# A nanobody on the helices and loops of an archaeal HD domain

The surface covered by this nanobody, on an HD domain-containing protein from Archaeoglobi, had three parts. A loop presented histidine, aspartate, proline and phenylalanine, one helical patch offered isoleucine, methionine and glutamate, and another offered lysine and tyrosine. All structures and binding effects described here were computed, not measured.

Target sequence: MDVPEDVQRLWDKYKLDESVRRHCLTVARVAMKIAENIRKKGHEVDMDAVLKGALLHDIGRAITHDPFQHFIKSAEILRKEGVDEKIVRIAERHFSAGINAEEASKLGLIPKNYMPETLEEKIVSFADNLAMGVREGTFEEFMRRLEEIDRKNPEMRWLTERTRERARKMKEELERLSGLVF

Starting nanobody: DVQLVESGGGLVQPGGSLRLSCVASGFPLSLRLMGWVRQAPGKGLEWVSDIEVFGETYYADSVKGRFAISRDNAKNTLYLQMNRLKPEDTAVYYCARHSIQSKYTGKIEIEIAGQGTQVTVSS

Predicted starting complex, target first:
Amino acid sequence: MDVPEDVQRLWDKYKLDESVRRHCLTVARVAMKIAENIRKKGHEVDMDAVLKGALLHDIGRAITHDPFQHFIKSAEILRKEGVDEKIVRIAERHFSAGINAEEASKLGLIPKNYMPETLEEKIVSFADNLAMGVREGTFEEFMRRLEEIDRKNPEMRWLTERTRERARKMKEELERLSGLVF
Amino acid sequence: DVQLVESGGGLVQPGGSLRLSCVASGFPLSLRLMGWVRQAPGKGLEWVSDIEVFGETYYADSVKGRFAISRDNAKNTLYLQMNRLKPEDTAVYYCARHSIQSKYTGKIEIEIAGQGTQVTVSS
Repeated sequence: MDVPEDVQRLWDKYKLDESVRRHCLTVARVAMKIAENIRKKGHEVDMDAVLKGALLHDIGRAITHDPFQHFIKSAEILRKEGVDEKIVRIAERHFSAGINAEEASKLGLIPKNYMPETLEEKIVSFADNLAMGVREGTFEEFMRRLEEIDRKNPEMRWLTERTRERARKMKEELERLSGLVF
Repeated sequence: DVQLVESGGGLVQPGGSLRLSCVASGFPLSLRLMGWVRQAPGKGLEWVSDIEVFGETYYADSVKGRFAISRDNAKNTLYLQMNRLKPEDTAVYYCARHSIQSKYTGKIEIEIAGQGTQVTVSS
């Protein structure tokens, strides 16, 4: 997969770690596979937005290790750099299966909606959930990862239960649109 | 009342080990990005290590392989195991609750830190 020159420039400018770049490449491969299959079934998909959204979704990890801050920092970086807002929102809304404004408030975040809404946003968010670091995993592996999080952090169960429900709905939707099985 | 209290510092010979502890009160440390920063005499703050909400750990290159951050959520306590200590590790070590850590800018934004514990590595 060729990395667009504008993506490479941003990765270099922010000194994004090689491990994060490899993860973003994995997410992009999964996202583009889903997007191409959705297009084959006759649906319109902005392939450039999916590609660049996936490649740039974690650029905020150049600034913070906080999993609840990195998608916000990704959006901040991309807006500052003048990236197309469609791509910025893909990065801003990619974390987990989405976080709504009420949940954001409980987590001490800026209380706004971080739920994936467009098809492109859903594709990248879901592809990120399937990526196991630098390899494509399965939906079952993602669900097991959520159980592991619950075991280590039982106080987060209120959120991970919502995440599981949202992820199942997103799986069903993307399977229907793409014909793929996750 | 939000508070971080460090302990476990002291004088140790090069090659020795110390374990630092940080007891948090007023908030559950498991829900926050927590870490250690240090300040050597006459220098600015240097980031040492972080543990994020889901348990992943991060280390400065200068300590990687020698230091291990961990936490005990039931005791609301953060730890730093320091092995193979060197004279250049001499510093006041602070337990910190962060908002931003950036290799890009070298910037550390700390919400709250403790009073620190002195580590001195000297023969």

Numbering is sequential along each chain and follows no antibody scheme. Each variant was made from the running best and compared with it, and its substitutions were carried forward only where stated.

## The binder's third loop and target Ile63

The first variant, Tyr58His with Ser99Thr and Gln101Ile, gave a large predicted loss. Binder Tyr58 had rested against target His65, and binder Gln101 had grazed target Ala62 and Ile63. The variant could not be placed reliably, so the cause remained open.

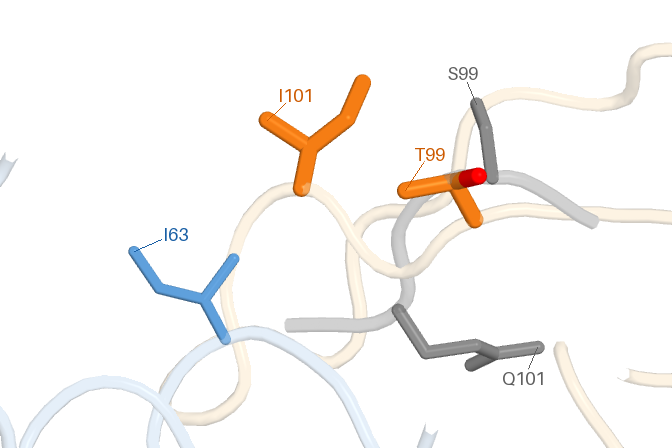
Ser99Thr and Gln101Ile laid onto the earlier pose near target Ile63, with old side chains gray, new ones orange and target residues blue. Here and below, any dashes link polar atoms that lie close in one sampled model; a bond that most other predictions lack is treated as absent in the text.

Glu56Asp with Gln101Pro was also predicted to impair binding severely. Neither original side chain had made a firm contact, and no dependable complex emerged to explain the loss.

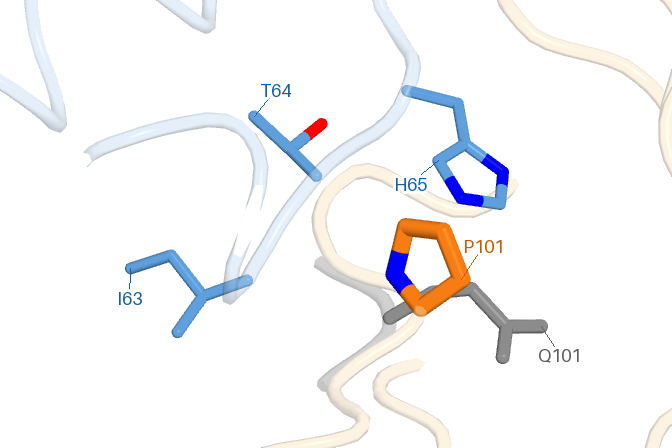
Gln101Pro beside target Ile63, Thr64 and His65.

## The patch around target Glu155 and Met156

With Pro28Lys, Leu31Met and Glu56Asp, predicted binding was improved, and this variant became the running best. Binder Lys28 and Asp56 just reached target Glu155 and Arg145, respectively, where their predecessors had made no lasting contact. Both pairings brought opposite charges together, which may have helped. Binder Met31 lay against target Met156, whereas the leucine had also met target Glu155. Nearby, the backbone of binder Val53 gained a hydrogen bond to target Asn153, and binder Phe54 reached target Phe95.

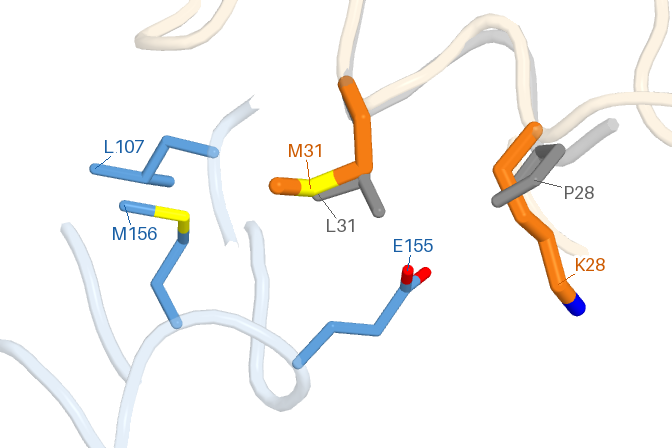
Leu31Met and Pro28Lys with target Leu107, Glu155 and Met156.

Met31Ile, Val53Leu and Lys103Leu together were predicted to be highly damaging. Binder Ile31 and Leu53 still packed against the target, but the backbone bond to target Asn153 disappeared. Binder position 103 traded a salt bridge with target Asp17 for a backbone hydrogen bond to target Ala62, plausibly a poor exchange.

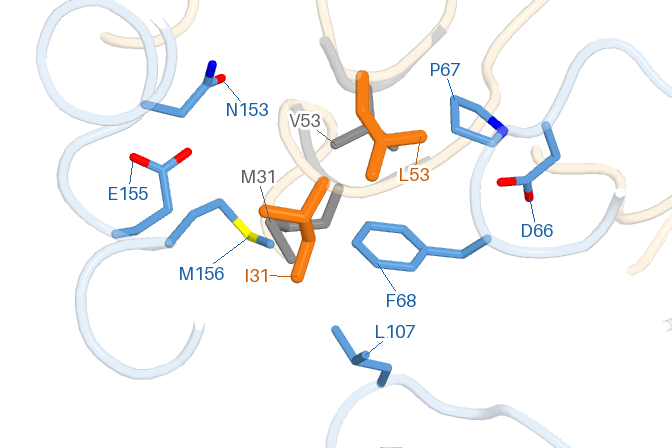
Val53Leu and Met31Ile with target Pro67, Phe68, Asn153, Glu155 and Met156.

## Around target His65 and Pro67

Ile100Gly, Gln101Pro and Glu111Tyr produced a predicted gain and were carried forward. Binder Gln101 had hydrogen-bonded to target Ile63 and His65; the proline instead packed against that histidine, as did binder Asp50, while binder Ser99 gained a backbone-to-backbone bond with it. Binder position 100 remained a marginal contact, and 111 made none. Flexible glycine beside rigid proline may have reshaped the loop favorably, since the same proline had accompanied a loss without the glycine.

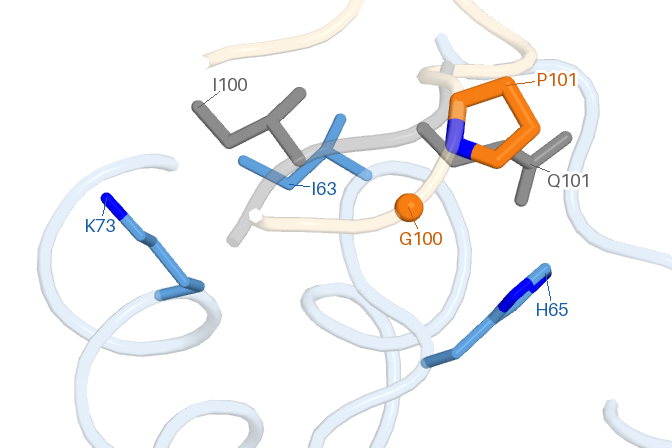
Gln101Pro and Ile100Gly with target Ile63, His65 and Lys73.

Glu52Asp with Ile110Val reduced predicted binding. The shorter acid still met target Pro67, but binder Val53 no longer did, and binder position 110 stayed out of contact. Several interactions appeared, including a salt bridge from binder Asp56 to target Arg145, so the contacts did not readily explain the loss.

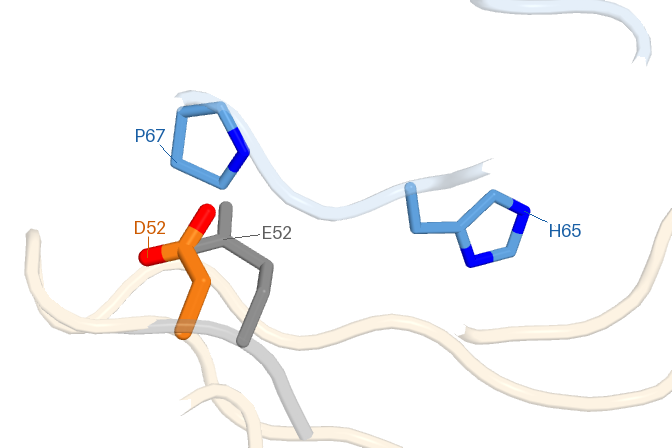
Glu52Asp beside target His65 and Pro67.

The variant carrying Val53Met, Gly100Lys and Tyr104Gln was predicted to bind far more weakly. Binder Met53 preserved the valine's packing, and binder Lys100 spread along target residues 61 to 65. However, binder Ser99 lost its backbone bonds to target Thr64 and His65, and the glutamine gave up the tyrosine's packing against target Lys13 and Tyr14. The new contacts apparently could not replace the old ones.

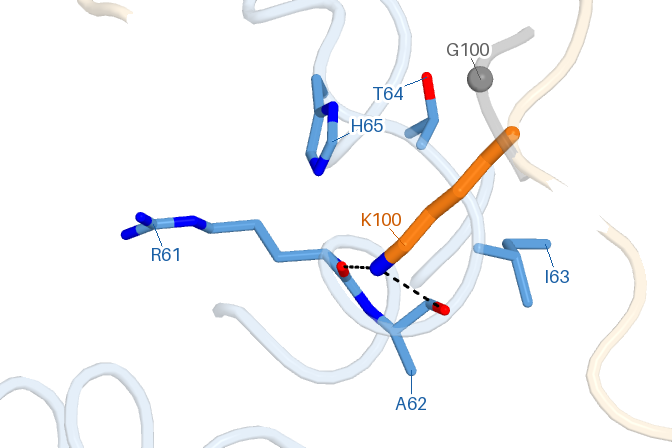
Gly100Lys with target Arg61, Ala62, Ile63, Thr64 and His65.

Arg32Lys, Glu52Asp and Ile110Val left predicted binding essentially unchanged, and the running best stood. Binder Arg32 had hydrogen-bonded to the backbone of target Leu107, which the lysine only brushed; binder Asp52 stayed against target Pro67. Because the other two substitutions had given a loss as a pair, the lysine seemed to compensate here, for reasons the contacts did not reveal.

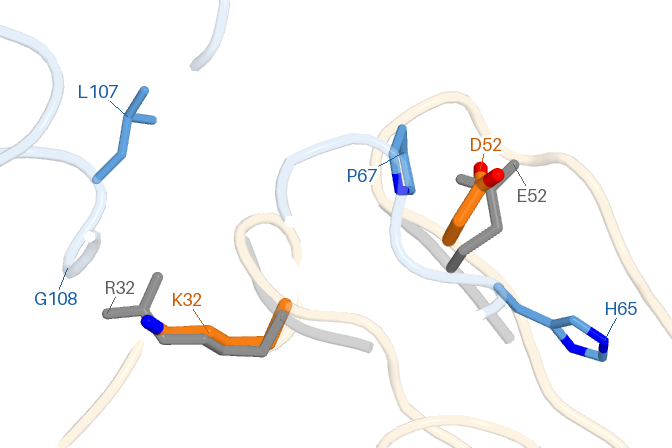
Glu52Asp and Arg32Lys with target His65, Pro67, Leu107 and Gly108.

A large predicted loss followed Leu33Asn, Asp50Gly and Lys103Trp. The nanobody shifted, the polar asparagine only skimmed the loop that the leucine had covered, and the glycine had no side chain to hydrogen-bond with target His65. Binder Trp103 settled on target Val20, abandoning the salt bridge to target Asp17. Two anchoring points were probably weakened at once.

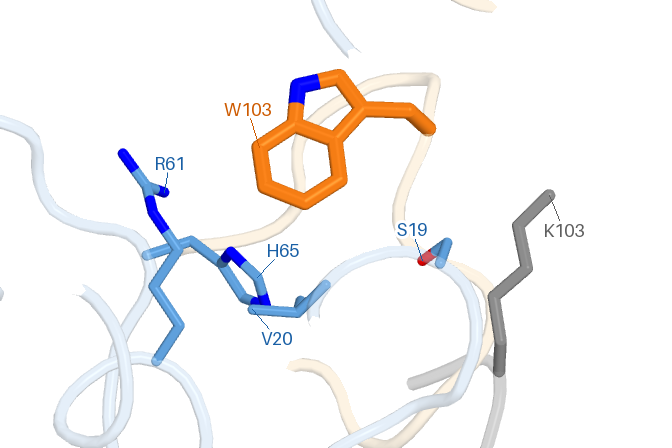
Lys103Trp, with the old binder laid onto the new pose, near target Ser19, Val20, Arg61 and His65.

Arg32Lys with Tyr58Val greatly reduced predicted binding. The lysine kept the bond to target Leu107, but the valine fell short of target His65, and binder Trp47 and Asp50 also lost that histidine. New salt bridges from binder Asp56 to target Arg145 and Lys152 apparently did not make up for this.

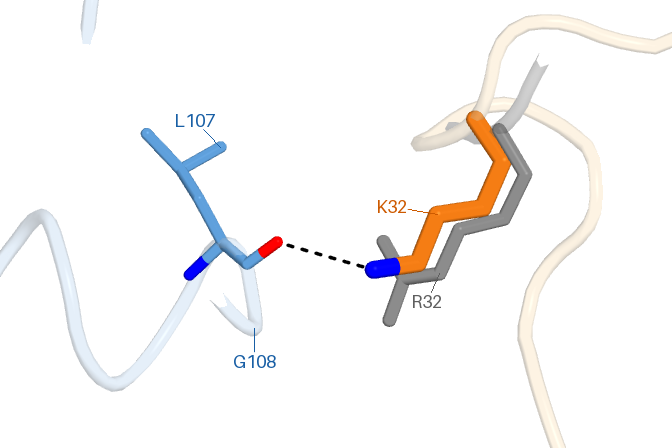
Arg32Lys beside target Leu107 and Gly108.

## The target backbone at Thr64 and His65

Glu52Arg, Ser99Tyr and Lys103Ala were predicted to be severely damaging. They reversed a charge beside target Pro67, added bulk at the backbone pairing with target His65 and removed the partner of target Asp17. Any of these could have mattered, as no reliable binding arrangement was found.

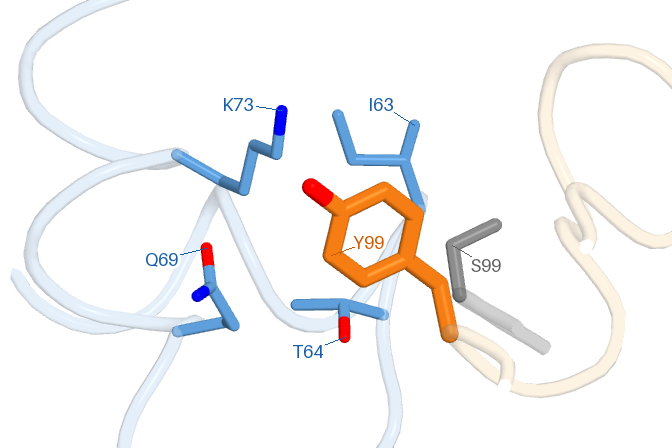
Ser99Tyr with target Ile63, Thr64, Gln69 and Lys73.

Predicted binding also fell sharply with Ser99Lys, Gly100Ala and Ser102Met. All three enlarged small residues lying along target Ile63 to His65. Crowding was a reasonable inference, although the variant's position was too uncertain to show it.

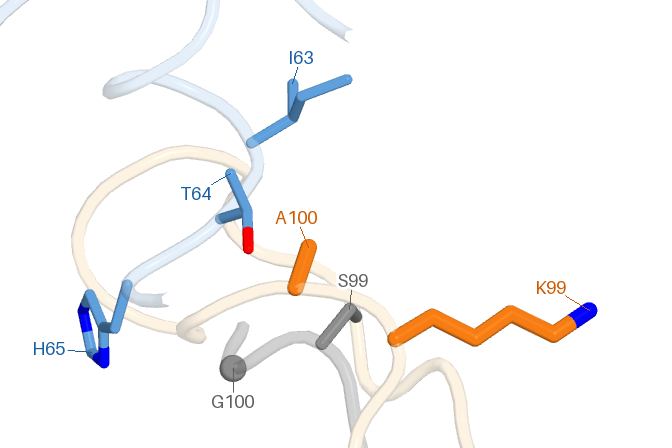
Ser99Lys and Gly100Ala laid onto the earlier pose beside target Ile63, Thr64 and His65.

Leu33Ala, Tyr58Phe and Ser99Arg were predicted to impair binding greatly. Binder Phe58 still covered target His65, but binder positions 33 and 50 stopped packing against it. Binder Arg99 kept the backbone bond to target Thor64, lost the one to the histidine and brought positive charge near target Lys73, a likely repulsion.

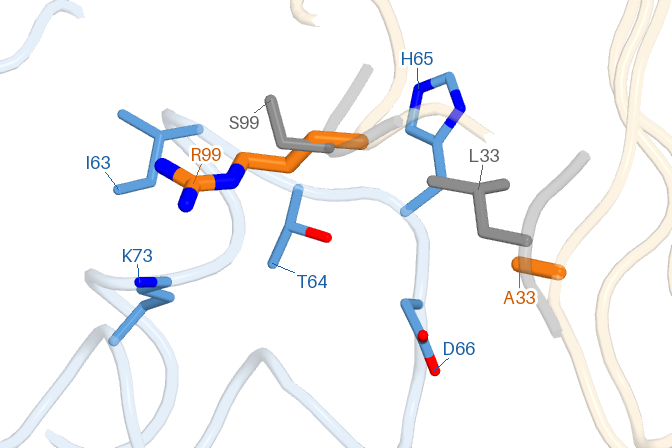
Ser99Arg and Leu33Ala with target Thr64, His65, Asp66 and Lys73.

Leu33Arg, Ser99Val and Pro101Ser brought another large predicted loss. All three original residues had touched target His65. No trustworthy complex was obtained, but replacing leucine and proline with polar residues may have spoiled the packing around its ring.

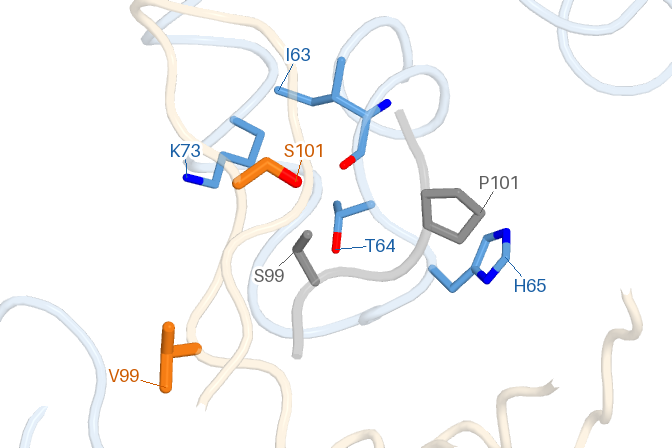
Pro101Ser and Ser99Val laid onto the earlier pose near target Ile63, Thr64, His65 and Lys73.

## The binder's second loop and its flanks

Glu52Asp with Tyr58Val was predicted to be advantageous and became the running best. Binder Asp52 kept the contact with target Pro67, binder Val58 only grazed target His65, and binder Val53 exchanged target Pro67 for Met156. Each substitution had earlier appeared in a loss. Unlike in the previous Tyr58Val variant, binder Trp47 and Asp50 held on to the histidine, which may explain the difference.

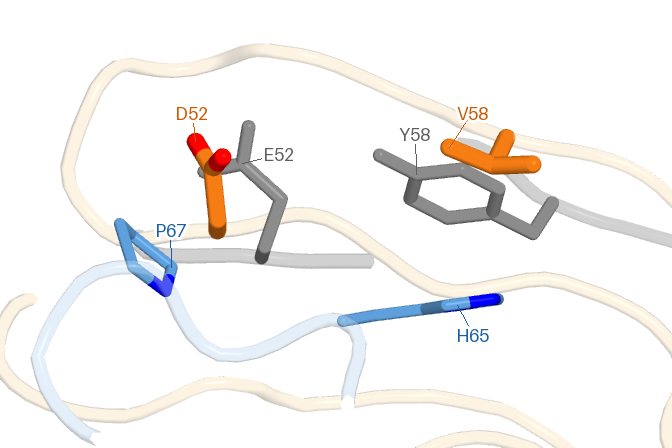
Glu52Asp and Tyr58Val beside target His65 and Pro67.

With Arg32His, Asp56Glu and Val58Tyr, the nanobody was predicted to bind much more weakly. The restored tyrosine again lay against target His65, binder position 32 still skimmed target Leu107, and neither acid at binder position 56 made a lasting contact. These contacts left the loss unexplained.

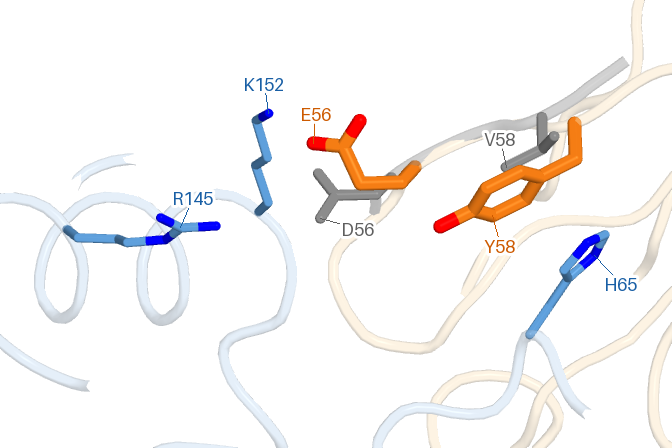
Val58Tyr and Asp56Glu with target His65, Arg145 and Lys152.

## The two helical patches

Ser30Leu, Leu33Val and Tyr104Val gave a large predicted loss. Binder Ser30 had hydrogen-bonded to target Asn153 and Glu155, binder Leu33 had covered target His65 and Asp66, and binder Tyr104 had rested on target Lys13 and Tyr14. Lost hydroxyl groups and shorter reach were plausible causes, but the variant could not be positioned with confidence.

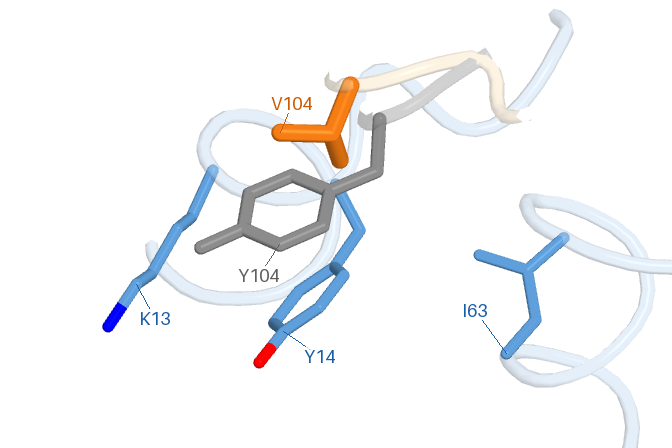
Tyr104Val with target Lys13, Tyr14 and Ile63.

## The interface as a whole

The best design overall carried Pro28Lys, Leu31Met, Glu52Asp, Glu56Asp, Tyr58Val, Ile100Gly, Gln101Pro and Glu111Tyr. It was predicted to bind far more tightly than the starting nanobody, through a confidently modelled interface.

Final nanobody: DVQLVESGGGLVQPGGSLRLSCVASGFKLSMRLMGWVRQAPGKGLEWVSDIDVFGDTVYADSVKGRFAISRDNAKNTLYLQMNRLKPEDTAVYYCARHSGPSKYTGKIEIYIAGQGTQVTVSS

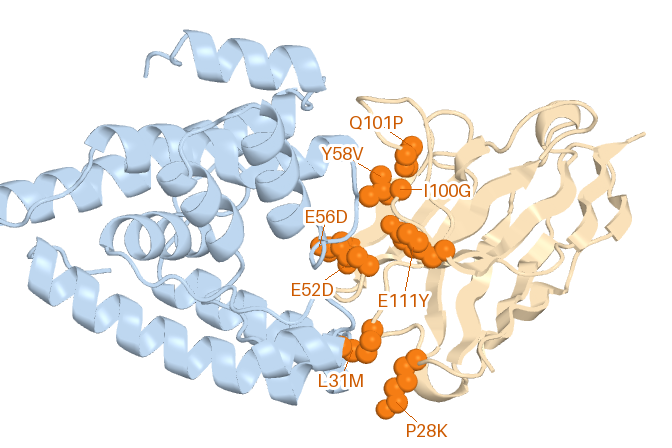
The final complex, with the target pale blue, the binder pale orange and side chains that differ from the start as orange spheres.

Substitutions always came in groups, so preferences at single positions remained inferences. Above all, the predictions favored enclosing target His65 with nonpolar binder residues (Leu33, Trp47 and Pro101), a hydrogen-bonding acid (Asp50) and the backbone of a small residue (Ser99), next to a flexible Gly100. Every variant that replaced binder Leu33 or Ser99 suffered a large predicted loss.

On one helical patch, the predictions favored a positive binder Lys103 for target Asp17 and an aromatic binder Tyr104 for target Lys13 and Tyr14. On the other, they favored a cation and a hydroxyl, binder Lys28 and Ser30, for target Glu155, with hydrophobic binder Met31, Val53 and Phe54 around target Met156. Preferences at binder positions 52 and 58 depended on the accompanying substitutions. The predictions argued against bulk or positive charge at binder positions 99 and 100, and against gaining peripheral salt bridges at the expense of the hold on target His65.